User: A tryptophan on one of the target's helices stands out at this site, with nanobody side chains gathered around it. The target is a NadR/Ttd14 AAA domain-containing protein from Alphaproteobacteria.

Target sequence: MIMHADNLFIITGGPGAGKTTLLEAASAAGIRVGQEAARAIIQSQTAIDGPAVHWRDKALFAELMLDRDIQTFQALSASSEAALNDRGIPDLVAYARMFPLAYDAHFRRAAELYRYNPIVFFAPPWREIFVTDAERIEGWEHAVSVYAPMRDVYAELGYRIVELPKVPVAERLAFVRDVIANA

Starting nanobody: DVQLVESGGGLVQPGGSLRLSCAASGFTSSIYIMSWFRQAPGKEREFIGAIYIGSGKTYYAVSEKGRFTISRDNSKNTLYLQMNSLRPEDTAVYYCAAIVQLEGSPDIFALEYWGQGTLVTVSS

Predicted structure:
């Protein structure tokens, strides 16, 4: 049975596009925010010398991310209050496409079973805020290259993609709130 | 141009030792992790071990316990894999990988680079 959480809105996008700053502003304004799984898993696995990190065992890493994302979905869908989710289960479908795994059918099955609000916010590549030191041309090209494949996954799963405007964070948050209010 | 170049592979007798090198060049970003993997014919790529560049801490797959040692020469930006007590089942192409730290790292979509691999054959 498909699980619908119309109160959960995904915010996603490539690295360095201002997603973290926006989610911090949303949290400070009292909006519930579901945390993305990867950072926490890397911290906890590193602390115990565990294998479930991108650079050791991508399959185990992906399994832990999936389980945590499902738990976050279930926790935040338990009430009708709006929440923003920092990435979501469809991002794992994108992960499995970029880094092929021996078994990946269940990521797509999970993305079909656990349904966020149809509106997904995408933070586009944004050169002016892409924080780099002198060495970052490869980082920018990477950020650009992952955007379209991620967008394609969400479209294939039937989500409506709303690109975040390239404006200061307070205005970005106002945009997000307006879209949520009219959904 | 960003490159990881493995070297030091070759033919070695069972019980022998071999030292692989991975030279990293052309990186304009900070490398966060360097790793060794191998892929035997008909098998999936297998993690051997990694080193965190900042702390110098190393991690190894349980299956390689005690036989392989990872080290790094910061002055030359070179990763090493010392392999001892080699067995025929260690025959594989050995790959070096690097994870680059980006703003907001680590992230699910890590920027990684791979070398072309170096063949190690363990045979009498």
């Amino acid at each position: 049975m498909i699980m619908h959480a119309d109160n959960l809105f995904i915010i996603t996008g490539g690295p360095g596009a201002g997603k973290t700053t926006l989610l911090e502003a949303a949290s400070a304004a009292g909006i519930r925010v579901g945390q993305e799984a990867a950072r926490a898993i890397i911290q906890s696995q590193t602390a115990i010398d565990g294998p479930a990190v991108h650079w050791r065992d991508k399959a185990l890493f992906a399994e832990l991310m999936l389980d945590r994302d499902i738990q976050t979905f279930q926790a935040l869908s338990a009430s009708s209050e709006a929440a923003l989710n920092d990435r979501g289960i469809p991002d794992l479908v994108a992960y499995a496409r970029m880094f092929p795994l021996a078994y990946d059918a269940h990521f797509r099955r999970a993305a079909e079973l656990y349904r966020y609000n149809p509106i997904v916010f995408f933070a586009p590549p944004w050169r002016e805020i892409f924080v780099t030191d002198a060495e970052r041309i490869e980082g920018w090209e990477h950020a650009v290259s992952v955007y379209a494949p991620m967008r394609d996954v969400y479209a294939e799963l039937g989500y409506r993609i709303v690109e975040l405007p390239k404006v200061p964070v307070a205005e970005r948050l106002a945009f997000v709130r307006d879209v949520i209010a009219n959904a | 141009d960003v490159q990881l170049v493995e070297s030091g592979g070759g033919l070695v007798q069972p019980g022998g030792s071999l030292r692989l090198s991975c030279a990293a060049s052309g990186f304009t970003s900070s490398i966060y992790i360097m790793s060794w993997f191998r892929q035997a014919p008909g098998k999936e790529r297998e993690f051997i071990g990694a080193i965190y560049i900042g702390s110098g801490k190393t991690y190894y797959a349980v299956s390689e316990k005690g036989r392989f040692t990872i080290s790094r020469d910061n002055s030359k930006n070179t990763l090493y894999l010392q392999m001892n007590s080699l067995r025929p089942e260690d025959t594989a192409v050995y790959y070096c990988a690097a994870i680059v730290q980006l703003e907001g790292s680590p992230d699910i979509f890590a920027l990684e680079y791979w070398g072309q691999g170096t063949l190690v054959t363990v045979s009498s």

How do they meet?

Expert: Every structure and outcome here is a computer prediction, not a measurement. Numbering runs sequentially along each chain, without an antibody scheme. That tryptophan, target Trp55, touches the binder's Tyr32, Ile33, Tyr52 and Ile99. The binder's CDR3 loop sets Ile108 and Phe109 against a patch that includes target Arg87 and Tyr95. Each mutant is built on and compared with the incumbent, the best design so far.

User: Is Q101E an upgrade?

Expert: No, a predicted downgrade. Gln101 in CDR3 has no steady partner on the target, and with glutamate the nanobody cannot be placed reliably. The substitution adds a negative charge, but no lost contact explains the result.

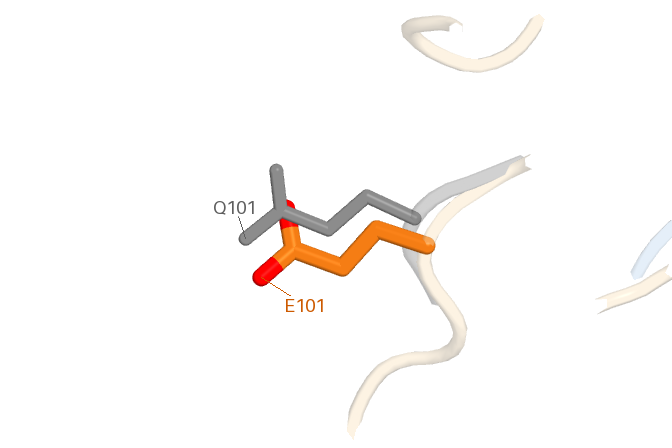
Q101E, with no target residue near enough to draw; close-ups show old side chains in gray, new ones in orange and target residues in blue. Each close-up shows one of several predicted models, with close polar atoms joined by dashes; the text counts only contacts that most of the models share.

User: What does I108L do to affinity?

Expert: It lowers predicted affinity. Ile108 packs against target Met65, Arg87, Asp91 and Tyr95, while the leucine mutant has no dependable pose. These side chains match in size but branch differently, so shape may matter here.

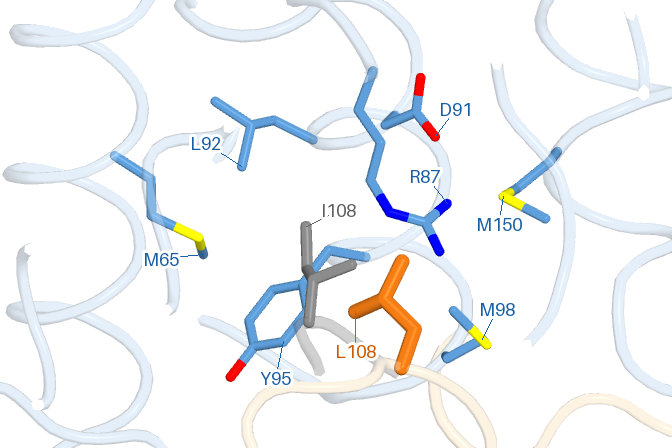
I108L among target residues including Met65, Arg87, Asp91 and Tyr95.

User: Before I order A110P, does it hurt binding?

Expert: No, it is predicted to help, and this mutant becomes the incumbent. Proline rests against target His54 as alanine does, and binder Leu102 gains contact with target Pro15. Proline restricts the backbone, which may hold CDR3 in a suitable shape.

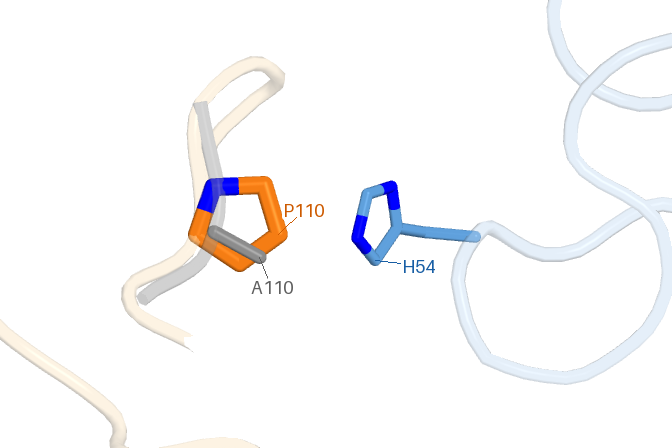
A110P beside target His54.

User: Should Y52T count as a gain-of-binding mutant?

Expert: No, it loses a great deal of predicted binding. In the incumbent, Tyr52 of CDR2 hydrogen-bonds to target Thr46 and lies against both Thr46 and Trp55. With threonine, no convincing pose emerges. It keeps a hydroxyl but probably lacks the ring's reach and surface.

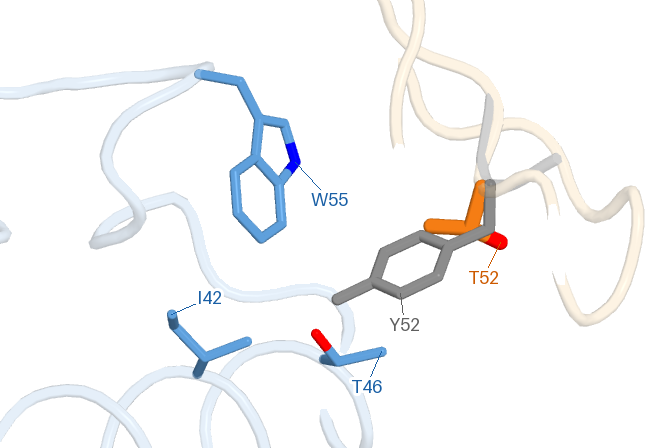
Y52T with target Ile42, Thr46 and Trp55.

User: Is T28H+E103R stronger or weaker than the incumbent?

Expert: Stronger in the prediction, and both substitutions carry forward. Thr28 in CDR1 has no steady contact in the A110P design, whereas histidine meets target Ala134 and Glu138, with a backbone hydrogen bond to the latter. In CDR3, Glu103 hydrogen-bonds to the backbone of target Gly16; arginine instead touches Val131 and forms a salt bridge with Glu135. A positive charge plausibly suits this acidic stretch, though neither substitution can be credited alone.

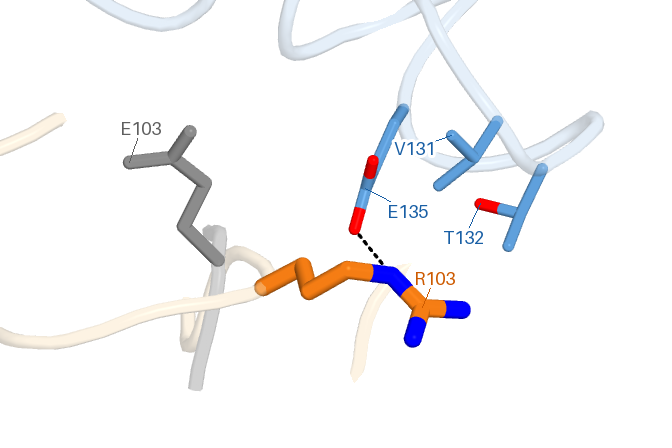
E103R with target Val131, Thr132 and Glu135.

User: Would Y52M be an upgrade?

Expert: No, it is modelled as a downgrade. Tyr52 now packs against and hydrogen-bonds to target Trp55, while methionine only grazes Trp55 and Thr46. Contacts shift elsewhere too, but a flexible, nonpolar chain seems a poor replacement for the phenol ring.

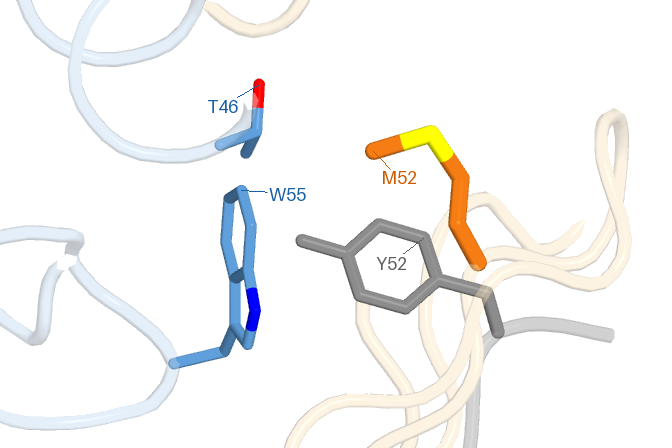
Y52M beside target Thr46 and Trp55.

User: How does H28W+Y113D affect affinity?

Expert: Predicted affinity drops sharply. Binder His28 sits against target Ala134 and Glu138, and Tyr113 of CDR3 brushes Glu138. The mutant has no trustworthy pose. Tryptophan might be too bulky, or aspartate might repel Glu138; their effects cannot be separated.

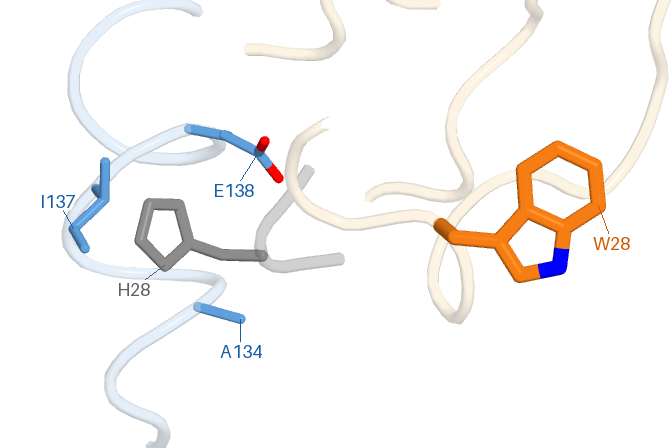
H28W with target Ala134, Ile137 and Glu138.

User: Would Q101E hurt if I ordered it on the current incumbent?

Expert: Yes, computed binding suffers here too. Glutamine has no steady contact, glutamate only skims target Arg136, and binder His28 loses its contact with target Ala134. Extra negative charge may be unwelcome near this largely acidic stretch.

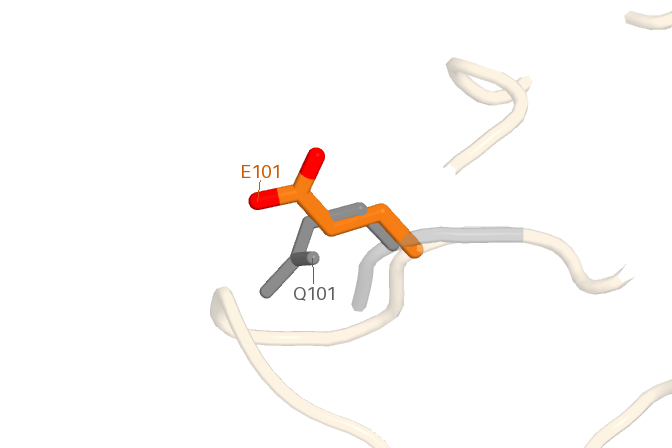
Q101E, with no target residue close enough to show.

User: Does I108L+P110A gain binding?

Expert: No, it is predicted to lose binding by a wide margin. In the incumbent's CDR3, Ile108 nestles against target Met65, Arg87, Asp91 and Tyr95, and Pro110 against target His54. The mutant cannot be positioned with any certainty. Leucine at 108 and alanine at 110 are each the poorer option in the earlier single comparisons, so a changed side-chain shape and a looser loop may both contribute.

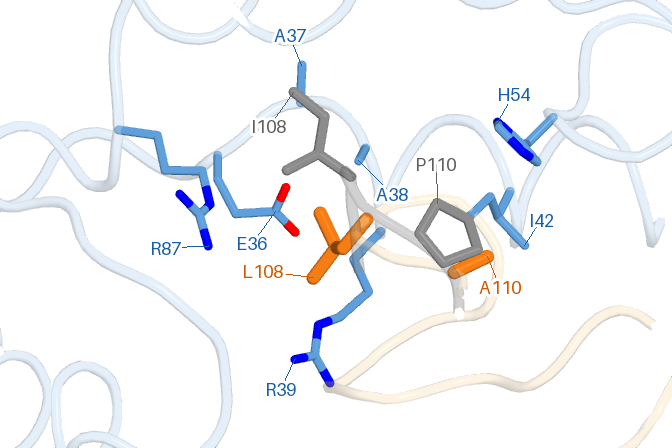
I108L+P110A with target residues including Ala38, Arg39, Ile42, His54 and Arg87.

User: Which describes K57V, a stronger binder or a weaker one?

Expert: A weaker one, as modelled. Lys57 in CDR2 forms a salt bridge with target Asp49. Valine, short and uncharged, makes no lasting contact, so the missing charge pair is the likely cause.

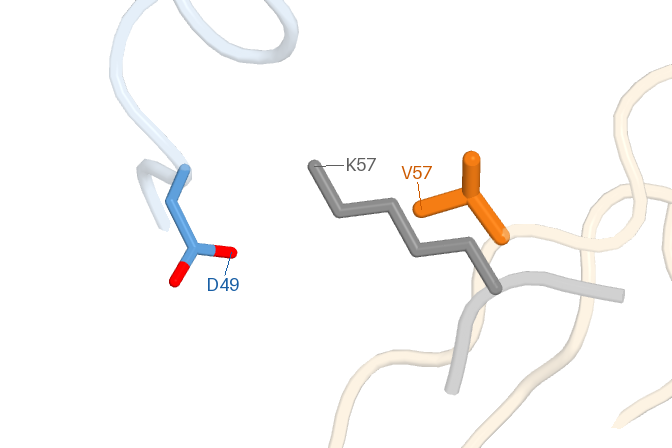
K57V with target Asp49.

User: Is Y32F+Y52L an upgrade?

Expert: No, a steep predicted downgrade. Tyr32 in CDR1 and Tyr52 both press against target Trp55. Phenylalanine at 32 hardly reaches it, and leucine at 52 loses both the packing and the hydrogen bond. That fits the other losses at 52, leaving the cost of Y32F unknown.

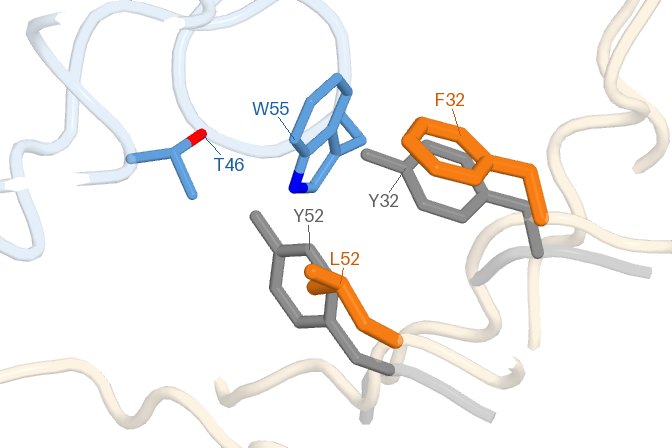
Y32F+Y52L with target Thr46 and Trp55.

User: What happens to affinity with S29N?

Expert: It is expected to fall. Ser29 in CDR1 hydrogen-bonds to target Glu138 through both backbone and side chain. Asparagine bonds to Glu138 and Arg136 and packs against the latter, but the backbone bond disappears. Neighboring His28 also loses its backbone bond to target Glu138 and its contact with Ala134, suggesting that the larger side chain displaces the loop.

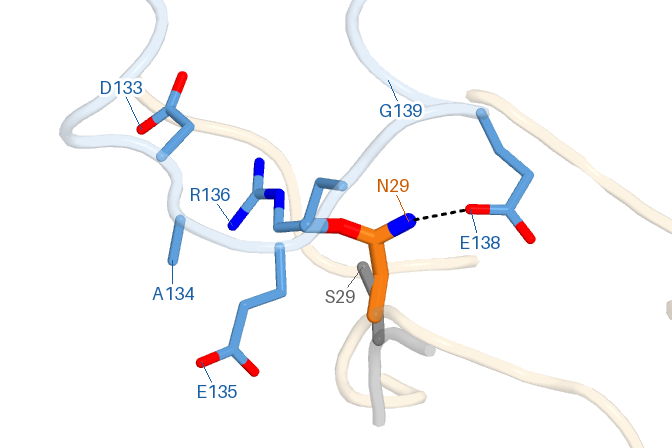
S29N with target residues including Ala134, Arg136 and Glu138.

User: Before I33A goes on the order sheet, does it hurt binding?

Expert: No, it improves predicted binding and joins the incumbent. Alanine at this CDR1 position still touches target Trp55, as isoleucine does. Binder Ser35 gains a hydrogen bond to the Trp55 backbone, binder Pro106 now packs against Trp55, and binder Asp107 against target Arg39, although binder Glu112 loses its salt bridge to target Lys58. The smaller side chain may let the tryptophan settle closer.

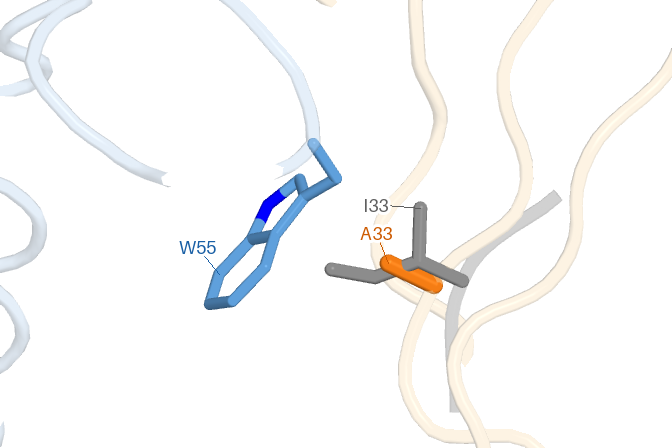
I33A beside target Trp55.

User: Should R103Y+I108Q be considered a gain of binding?

Expert: No, predicted binding is about the same, so the incumbent stays. Arg103 bonds to the backbone of target Ile129 and pairs with Glu135; tyrosine trades these for packing against Val131. Glutamine at 108 keeps isoleucine's contacts with target Met65 and Arg87, loses Tyr95, adds Ala38 and hydrogen-bonds to the Asp91 backbone. Binder Glu112 also regains target Lys58 and Phe99. Gains and losses may cancel, so neither substitution is shown to be neutral alone.

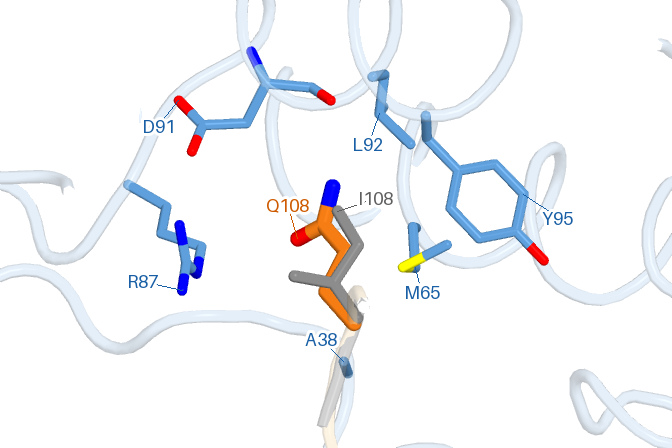
I108Q with target residues including Ala38, Met65, Arg87 and Asp91.

User: Is K57N+F109L a stronger binder or a weaker one?

Expert: Much weaker, by prediction. Asparagine gives up Lys57's salt bridge to target Asp49. Leucine keeps Phe109's contacts with target Tyr95, Met98 and Met150 and its backbone bond to His142, but exchanges Arg87 and Ala94 for Val146. It may fill the pocket less well, though the lost bridge could account for much of the drop.

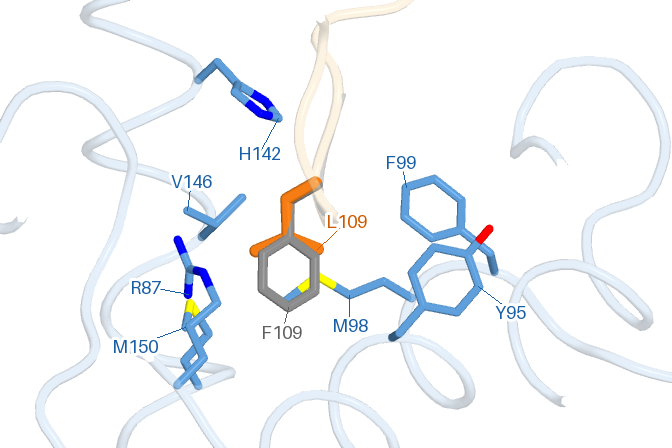
F109L among target residues including Arg87, Tyr95, Met98, Val146 and Met150.

User: Does H28T+E112D amount to an upgrade?

Expert: No, a large predicted downgrade. His28 lies against target Ala134, Ile137 and Glu138; threonine packs against Glu135 instead and adds hydrogen bonds along that stretch. In CDR3, aspartate keeps Glu112's hydrogen bond to target His54 but loses the packing. Extra hydrogen bonds evidently do not guarantee a better design.

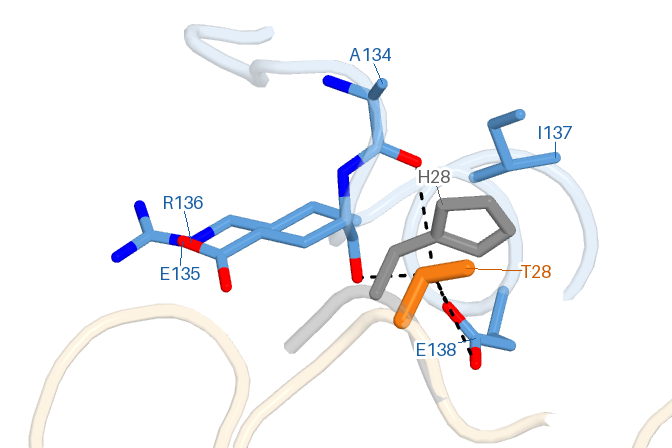
H28T along target residues Ala134 to Glu138.

User: What does K57Y do to affinity?

Expert: It greatly lowers computed affinity. Tyrosine touches target Asp49 but cannot replace lysine's salt bridge. Among other shifts, binder Ser35 and Tyr52 lose their hydrogen bonds to target Trp55, so the ring may also disturb the surrounding fit.

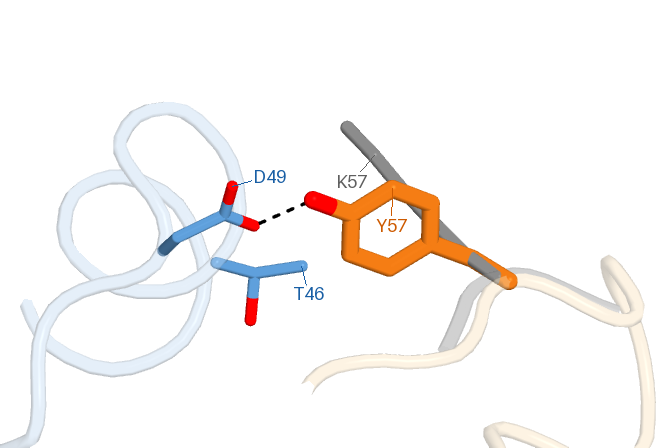
K57Y with target Thr46 and Asp49.

User: If I order E112D alone, does it hurt binding?

Expert: Yes, binding is expected to suffer. Aspartate again keeps the hydrogen bond to target His54 without glutamate's packing. The charge is unchanged, so the shorter reach is probably responsible.

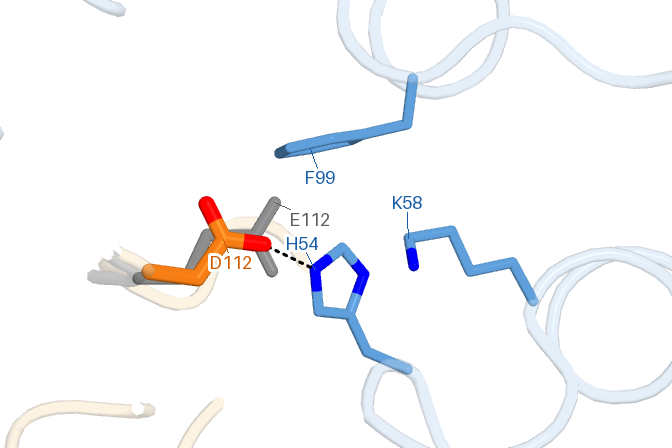
E112D with target His54, Lys58 and Phe99.

User: Which design comes out best?

Expert: The one carrying T28H+I33A+E103R+A110P. It is predicted to bind far better than the start, and its interface is modelled with confidence.

Final nanobody: DVQLVESGGGLVQPGGSLRLSCAASGFHSSIYAMSWFRQAPGKEREFIGAIYIGSGKTYYAVSEKGRFTISRDNSKNTLYLQMNSLRPEDTAVYYCAAIVQLRGSPDIFPLEYWGQGTLVTVSS

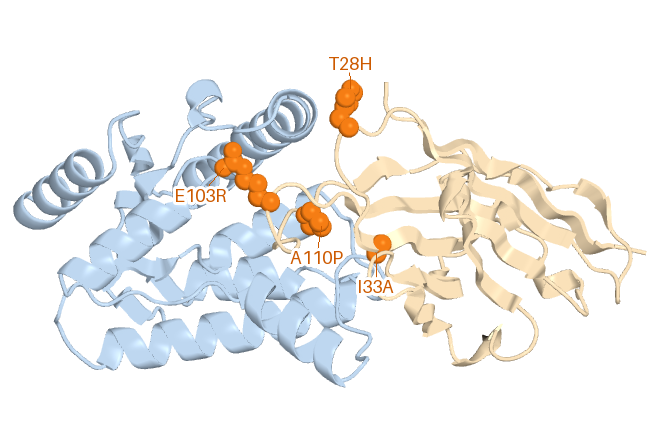
The final complex, with the target pale blue, the binder pale orange and side chains that differ from the start as orange spheres.

User: What does this target want from a binder?

Expert: The predictions favor a close fit around target Trp55, with tyrosine at binder position 52, a small residue at 33, and Tyr32, Ser35, Ile99 and Pro106 alongside. They favor lysine at 57 to pair with target Asp49. Against target His54, they prefer proline at 110 and the full length of glutamate at 112.

Binder Ile108 and Phe109 cover the largely hydrophobic patch around target Met65, Tyr95, Met98 and Met150. Leucine is disfavored at 108, although glutamine is tolerated alongside R103Y, and the case for phenylalanine at 109 rests on its contacts and a double mutant. Along target Glu135 and Glu138, the predictions favor binder His28 and Arg103 together, with serine kept at 29.

They argue against glutamate at 101, replacing the ring at 52, removing the charge at 57 and shortening 112. Even conservative substitutions can cost predicted binding here.